User: The target is a thiol-disulfide isomerase/thioredoxin from Microbulbifer.

Target sequence: MARESLTAILRVALLWLVAATSGCDSGTESLTDIDGNKIETDGRVLLVNYWAEWCAPCREEIPELNRFAREAEGVLVLGVNYDQLPAEATRKQIKKLGIEFPVLSADPAARWGQARPTVLPSTFVIGVDDRWRATLVGPQTEKSLHATVASLSAEGG

Starting nanobody, numbered sequentially: QVQLQQSGGGLVQAGGSLRLSCAASGRTSSIHVTGWFRQAPGKEREFVGGIYVSNDYTTYADSVRGRFTISRDDAKATVYLQMNSLKPEDTAVYYCATRINGPGFDSPENYDIWGQGTQVTVSS

The predicted pose of the binder on its target:
Amino acid sequence: MARESLTAILRVALLWLVAATSGCDSGTESLTDIDGNKIETDGRVLLVNYWAEWCAPCREEIPELNRFAREAEGVLVLGVNYDQLPAEATRKQIKKLGIEFPVLSADPAARWGQARPTVLPSTFVIGVDDRWRATLVGPQTEKSLHATVASLSAEGG
Amino acid sequence: QVQLQQSGGGLVQAGGSLRLSCAASGRTSSIHVTGWFRQAPGKEREFVGGIYVSNDYTTYADSVRGRFTISRDDAKATVYLQMNSLKPEDTAVYYCATRINGPGFDSPENYDIWGQGTQVTVSS
Repeated sequence: MARESLTAILRVALLWLVAATSGCDSGTESLTDIDGNKIETDGRVLLVNYWAEWCAPCREEIPELNRFAREAEGVLVLGVNYDQLPAEATRKQIKKLGIEFPVLSADPAARWGQARPTVLPSTFVIGVDDRWRATLVGPQTEKSLHATVASLSAEGG
Repeated sequence: QVQLQQSGGGLVQAGGSLRLSCAASGRTSSIHVTGWFRQAPGKEREFVGGIYVSNDYTTYADSVRGRFTISRDDAKATVYLQMNSLKPEDTAVYYCATRINGPGFDSPENYDIWGQGTQVTVSS
């Protein structure tokens, strides 16, 4: 009676402990675009660009980001709407701004242990190991993005 | 521990020019953005223009676009506001600011560090 009661308590405690540790596995899941499609990162460097429709420097850099996204090898450009608008409103802004790279459904900053950027535009640089390497503050050009990615290769990343 | 030292300014006739300086000291590597603001008597502080330190990208309020230019000297950790074709309406105390902690580049409440202000007076 006492041994069976103690064994039951230990089994319950173990199940709770496992469940609790499983519940801490948040934020490491696959990335999803605003249409609900899974983003295949495929071991690429990620450039995660935070933008807003009201942000003039953000709007001005979009053509440069589009060109880079089309031409760069081993790199994936992803957008994040800073205002975290509903999907339909975000799609409208994507069309208006001419964004050609995938836009994420939610802010992914916590995945990399980062706070949401405080200055727009900002671009997270994520290594092939899925680790945050840098935050580029301010508008970027195709040239500056190539230089950034090249510097990651020199540093093993 | 960043400090901003302003200089320049003064009295000028309409149509004239002035150059304001904003020299940073301390941990200047933490500076990402420098903004220029102005405050006329009885008015709220308004955005004039700003510069991103990393790539020298500049932006301006519509009221000064084409007349004012922001530039930076990295070796001196100094940002300049070149003001041309000055008008009496440009009369104000001019402030530089840095250590932005919010997304609005043109919002004074998003800046933590301010210069002491420089009076600019444009006579008609």

Model: All structures and binding outcomes here come from computation, not from experiment.

User: What does I100D do to the nanobody?

Model: Predicted binding is reduced. I100, in CDR3, rests against the target's V119, whereas the aspartate mutant cannot be placed reliably. A charged group is probably a poor partner for that hydrophobic side chain. The starting design remains the current lead.

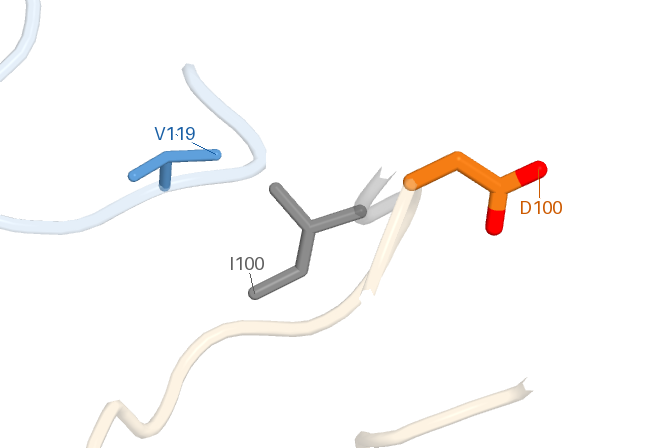
I100D beside the target's V119, with the old side chain gray, the new one orange and target residues blue. Throughout, dashed lines are the polar contacts of just the one model drawn; some don't hold up in repeat predictions, and the text doesn't count them.

User: And S54R+G102S?

Model: This mutant is expected to be a much weaker binder and is set aside. S54 in CDR2 hydrogen-bonds to the backbone of the target's V137, and G102 in CDR3 grazes target residues T118 and V119. With both swapped, no dependable binding position emerges, and either could be responsible.

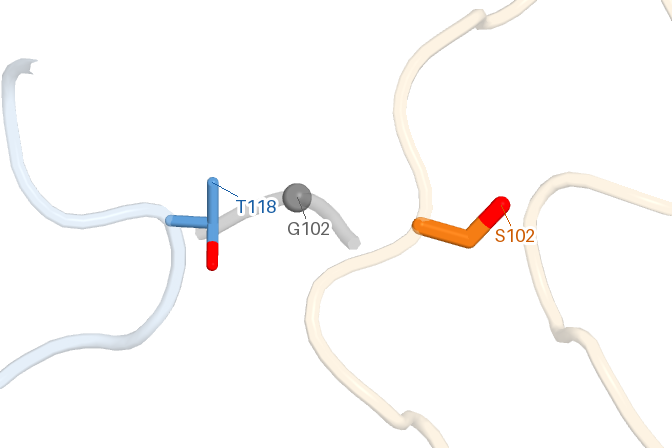
G102S laid onto the earlier design's pose, near the target's T118.

User: How does Y52R fare?

Model: Predicted binding is far weaker, so the current lead stands. Y52 in CDR2 nestles among the target's P57, L120, V137, G138 and P139 and hydrogen-bonds to the L120 backbone. The arginine mutant has no convincing placement, perhaps because a flexible, charged chain cannot replace a flat ring in such nonpolar surroundings.

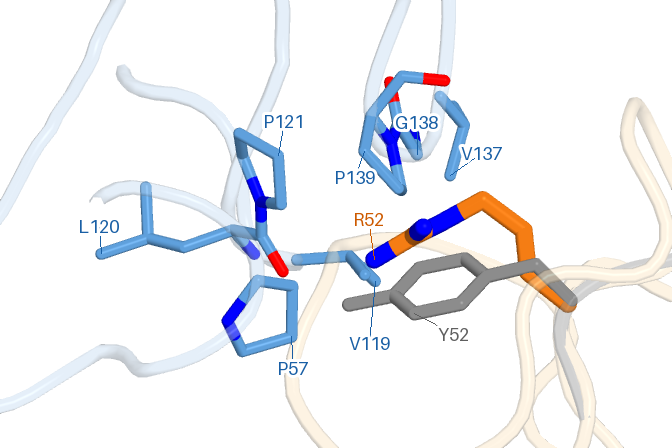
Y52R overlaid on the earlier pose, with target residues P57, V119, L120, P121 and V137 to P139.

User: What about T59M?

Model: The swap is computed to be favorable. T59 in CDR2 makes no lasting contact with the target, while methionine reaches the target's P57. Its longer, nonpolar side chain appears to add hydrophobic packing against the proline ring. This mutant becomes the current lead.

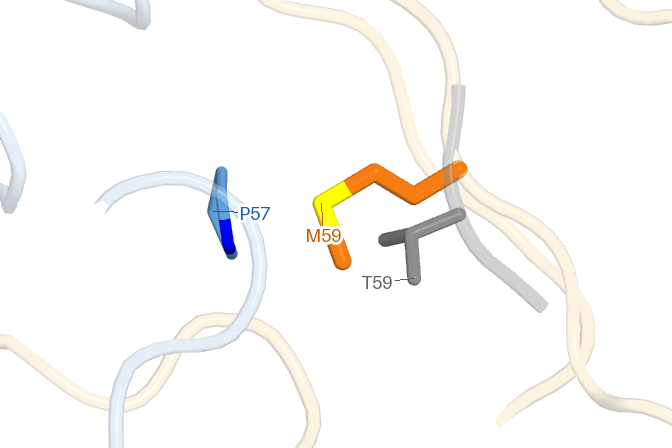
T59M and the target's P57.

User: What happens with N55V?

Model: Predicted binding is sharply reduced, and the swap is dropped. N55 in CDR2 hydrogen-bonds to the backbone of the target's P139. Valine's side chain cannot do that, which may be why the modelled complex becomes uncertain.

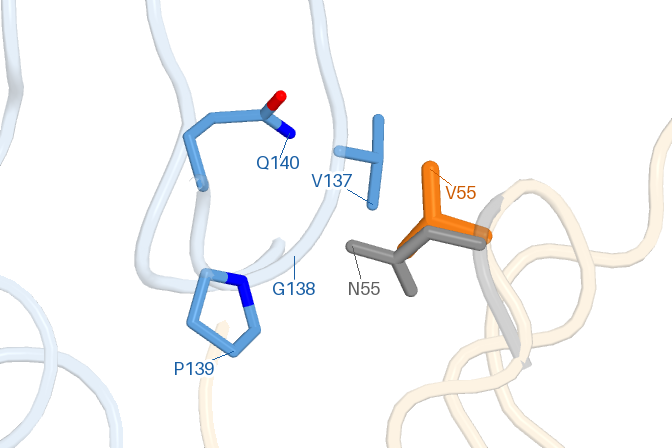
N55V superimposed on the earlier pose, beside target residues V137 to Q140.

User: And S54Q?

Model: Predicted binding is improved. Serine hydrogen-bonds to the backbone of the target's V137; glutamine keeps that bond, adds one to the T135 backbone and lies against V137. An exposed strand offers backbone groups that a long amide side chain seems well suited to reach. The current lead now carries T59M+S54Q.

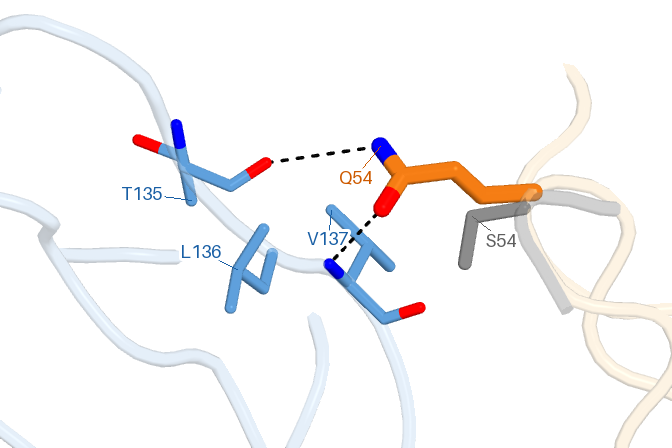
S54Q alongside the target's T135, L136 and V137.

User: What does Y52D give?

Model: It is computed to be highly unfavorable and is not kept. In the current lead, Y52 touches the target's P57, V119 to P121 and V137 to P139, and still bonds to the L120 backbone. With aspartate, the nanobody finds no trustworthy position. A short, charged side chain would presumably leave this largely hydrophobic site unfilled.

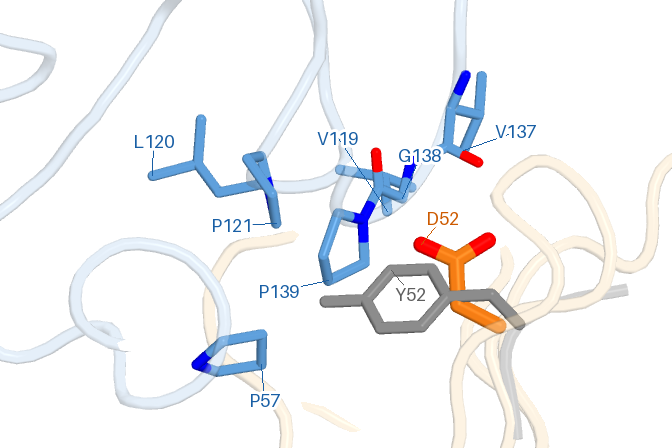
Y52D placed on the earlier pose, among target residues P57, V119 to P121 and V137 to P139.

User: How about Y57T?

Model: Predicted binding is weaker, leaving the current lead in place. The nanobody's Y57, in CDR2, hydrogen-bonds to the target's E60 and leans on P139. Threonine retains the P139 contact but loses E60, so it may be too small to span the two.

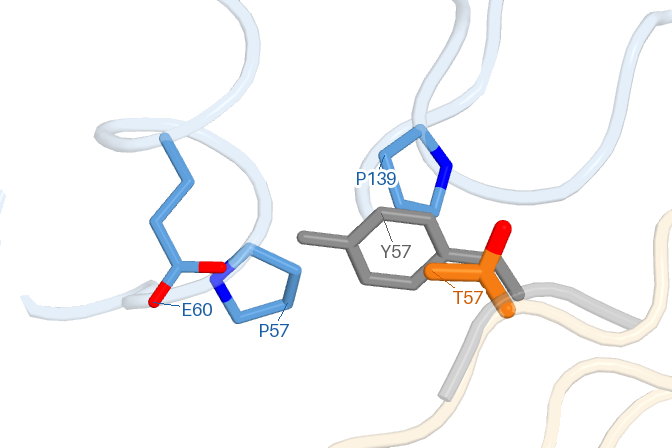
Y57T with the target's P57, E60 and P139.

User: And Y57L+G104F?

Model: The pair is expected to make a far weaker binder and is discarded. Y57 contacts the target's E60 and P139, while G104 in CDR3 only brushes the target's W54. The mutant's binding position is unresolved. Losing the ring or crowding CDR3 could each explain it, and the two effects cannot be separated.

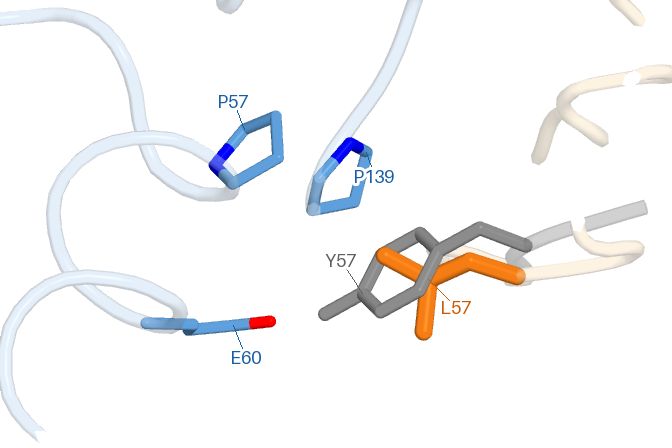
Y57L near the target's P57, E60 and P139.

User: What comes of Y57F?

Model: Predicted binding is stronger. Phenylalanine gives up the hydrogen bond to the target's E60 but packs against both E60 and P139, and the nanobody's M59 now touches E60 too. This suggests that the ring matters more than the hydroxyl. Y57F joins the current lead.

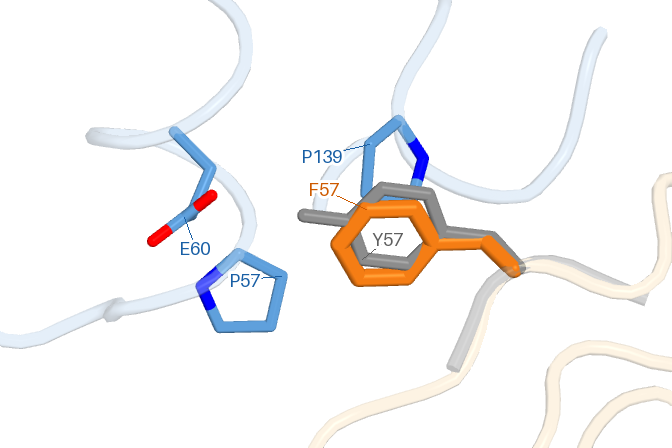
Y57F shown with target residues P57, E60 and P139.

User: What about N101D+N110D?

Model: Together they are computed to be favorable, and both enter the current lead. Neither CDR3 asparagine has a persistent target contact. D101 now touches and hydrogen-bonds to the target's T118, while D110 stays out of contact. The nanobody's G102 also forms a backbone-to-backbone hydrogen bond with T118, and its H32, in CDR1, picks up the target's V119 as Y52 loses it. CDR3 may sit more snugly, but neither swap can be credited alone.

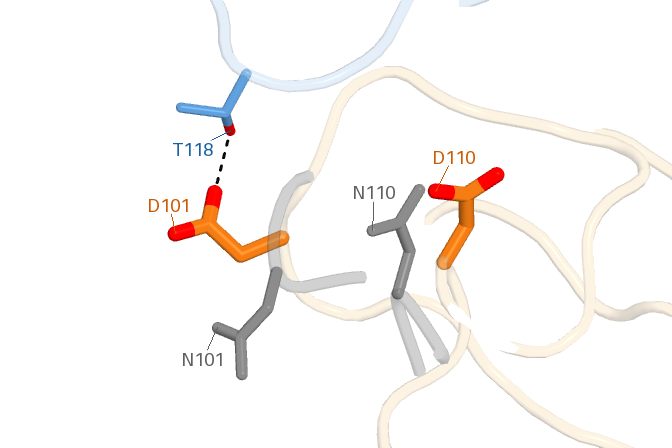
N101D+N110D, with the target's T118 drawn.

User: How does P103K turn out?

Model: Predicted binding is greatly reduced, so proline stays. P103 in CDR3 fits against the target's W54, Y82 and L120; lysine merely skims W54 and T118. The nanobody's D101 and G102 lose their bonds to T118, although Y52 regains the target's V119. Proline likely both fills a hydrophobic patch and holds the loop in shape.

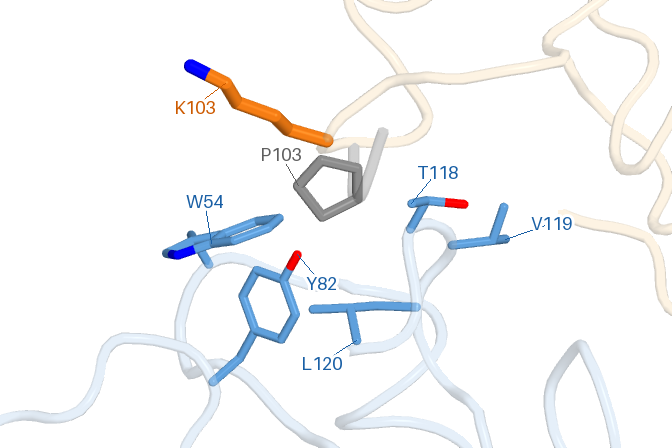
P103K with the target's W54, Y82, T118, V119 and L120.

User: And D101S?

Model: Predicted binding is essentially unchanged. Aspartate's hydrogen bond and packing with the target's T118 give way to a faint touch from serine. That bond therefore seems dispensable, which cautions against using it to explain the gain from N101D+N110D. The current lead keeps D101.

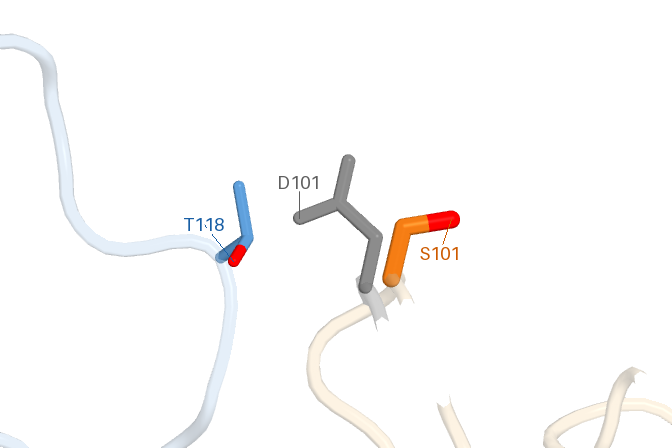
D101S next to the target's T118.

User: What does R99L do?

Model: This mutant is expected to be a stronger binder and becomes the current lead. R99 in CDR3 hardly meets the target's V119, whereas leucine settles against it. A nonpolar side chain is plausibly the better match for valine.

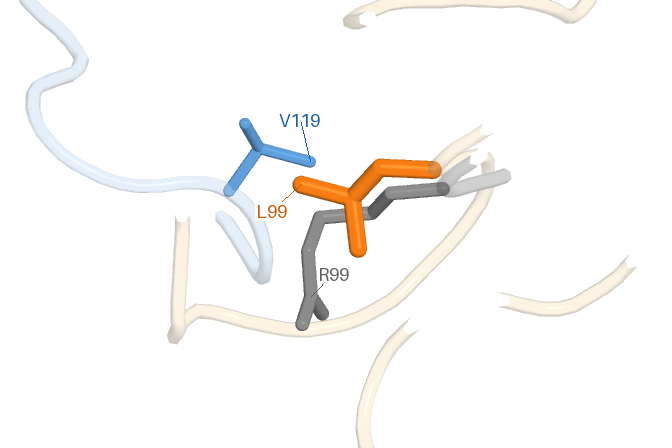
R99L beside the target's V119.

User: What if F57Y restores the tyrosine?

Model: The swap is computed to be about neutral, and F57 is retained. Phenylalanine contacts the target's E60 and P139; tyrosine contacts only P139, without recovering its earlier hydrogen bond. Either ring seems to serve in this background, and the contacts do not explain why phenylalanine's earlier advantage fades.

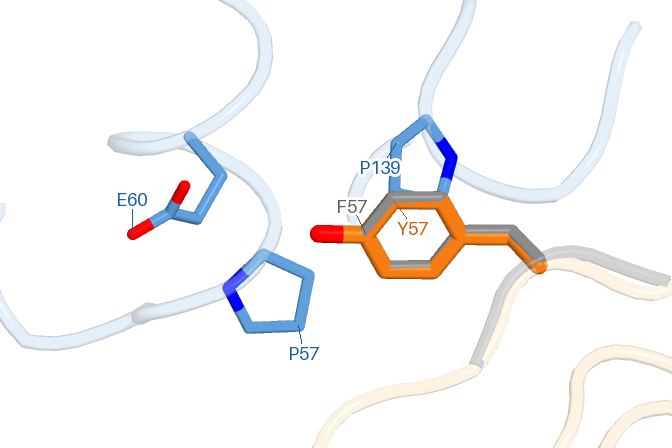
F57Y near target residues P57, E60 and P139.

User: How about N55Q?

Model: Predicted binding is much weaker, so N55 remains. Asparagine bonds to the backbone of the target's P139, but glutamine bonds to the V137 backbone instead and rests on G138. Meanwhile, the nanobody's Y52 loses the target's V137, and its Q54 loses both the T135 bond and a contact with L136. The extra methylene apparently misplaces the amide and disturbs its neighbors.

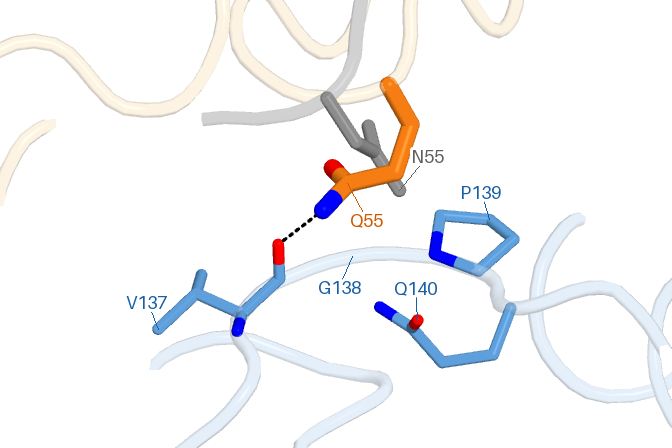
N55Q alongside the target's V137, G138, P139 and Q140.

User: And Y52R on the current lead?

Model: It is again computed to be strongly unfavorable and is rejected. Tyrosine still packs among the target's P57, L120 and V137 to P139 and bonds to the L120 backbone, while the arginine mutant has no credible placement. The swaps gained elsewhere do not seem to compensate for the missing ring.

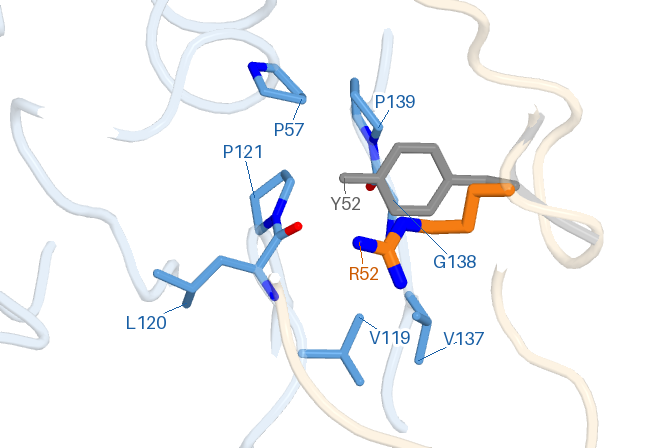
Y52R mapped onto the earlier pose, with target residues P57, V119 to P121 and V137 to P139.

User: Which design is best overall, and what does this target want?

Model: The best carries S54Q+Y57F+T59M+R99L+N101D+N110D. Its predicted binding is much stronger than the starting design's, and its interface is modelled with confidence.

Final sequence: QVQLQQSGGGLVQAGGSLRLSCAASGRTSSIHVTGWFRQAPGKEREFVGGIYVQNDFTMYADSVRGRFTISRDDAKATVYLQMNSLKPEDTAVYYCATLIDGPGFDSPEDYDIWGQGTQVTVSS

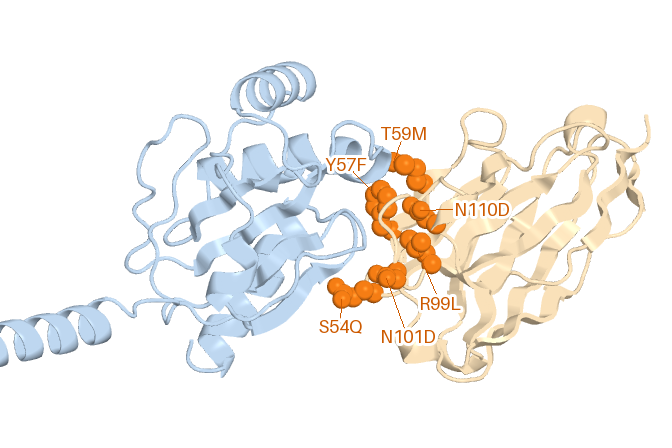
The final complex, with the target pale blue, the nanobody pale orange and side chains that differ from the start as orange spheres.

The predictions favor nonpolar packing combined with hydrogen bonds to the target's backbone. In CDR2, they favor tyrosine at 52 amid the target's P57, L120 and V137 to P139, glutamine at 54 along the T135 to V137 strand, and asparagine at 55 for the P139 backbone. Nanobody position 57 prefers an aromatic ring against the target's P139, and methionine at 59 covers the target's A56, P57 and E60.

In CDR3, they favor leucine at 99 against the target's V119, keeping isoleucine at 100, and proline at 103 against the target's W54, Y82 and L120. Position 101 accepts aspartate or serine. The nanobody's H32 on the target's V119 and V137, G102 on T118 and F105 on P57 complete the interface, though none is tested alone.

On the nanobody, the predictions argue against charged replacements at 52, 100 and 103, a small side chain at 57, and either removing or lengthening the amide side chain at 55.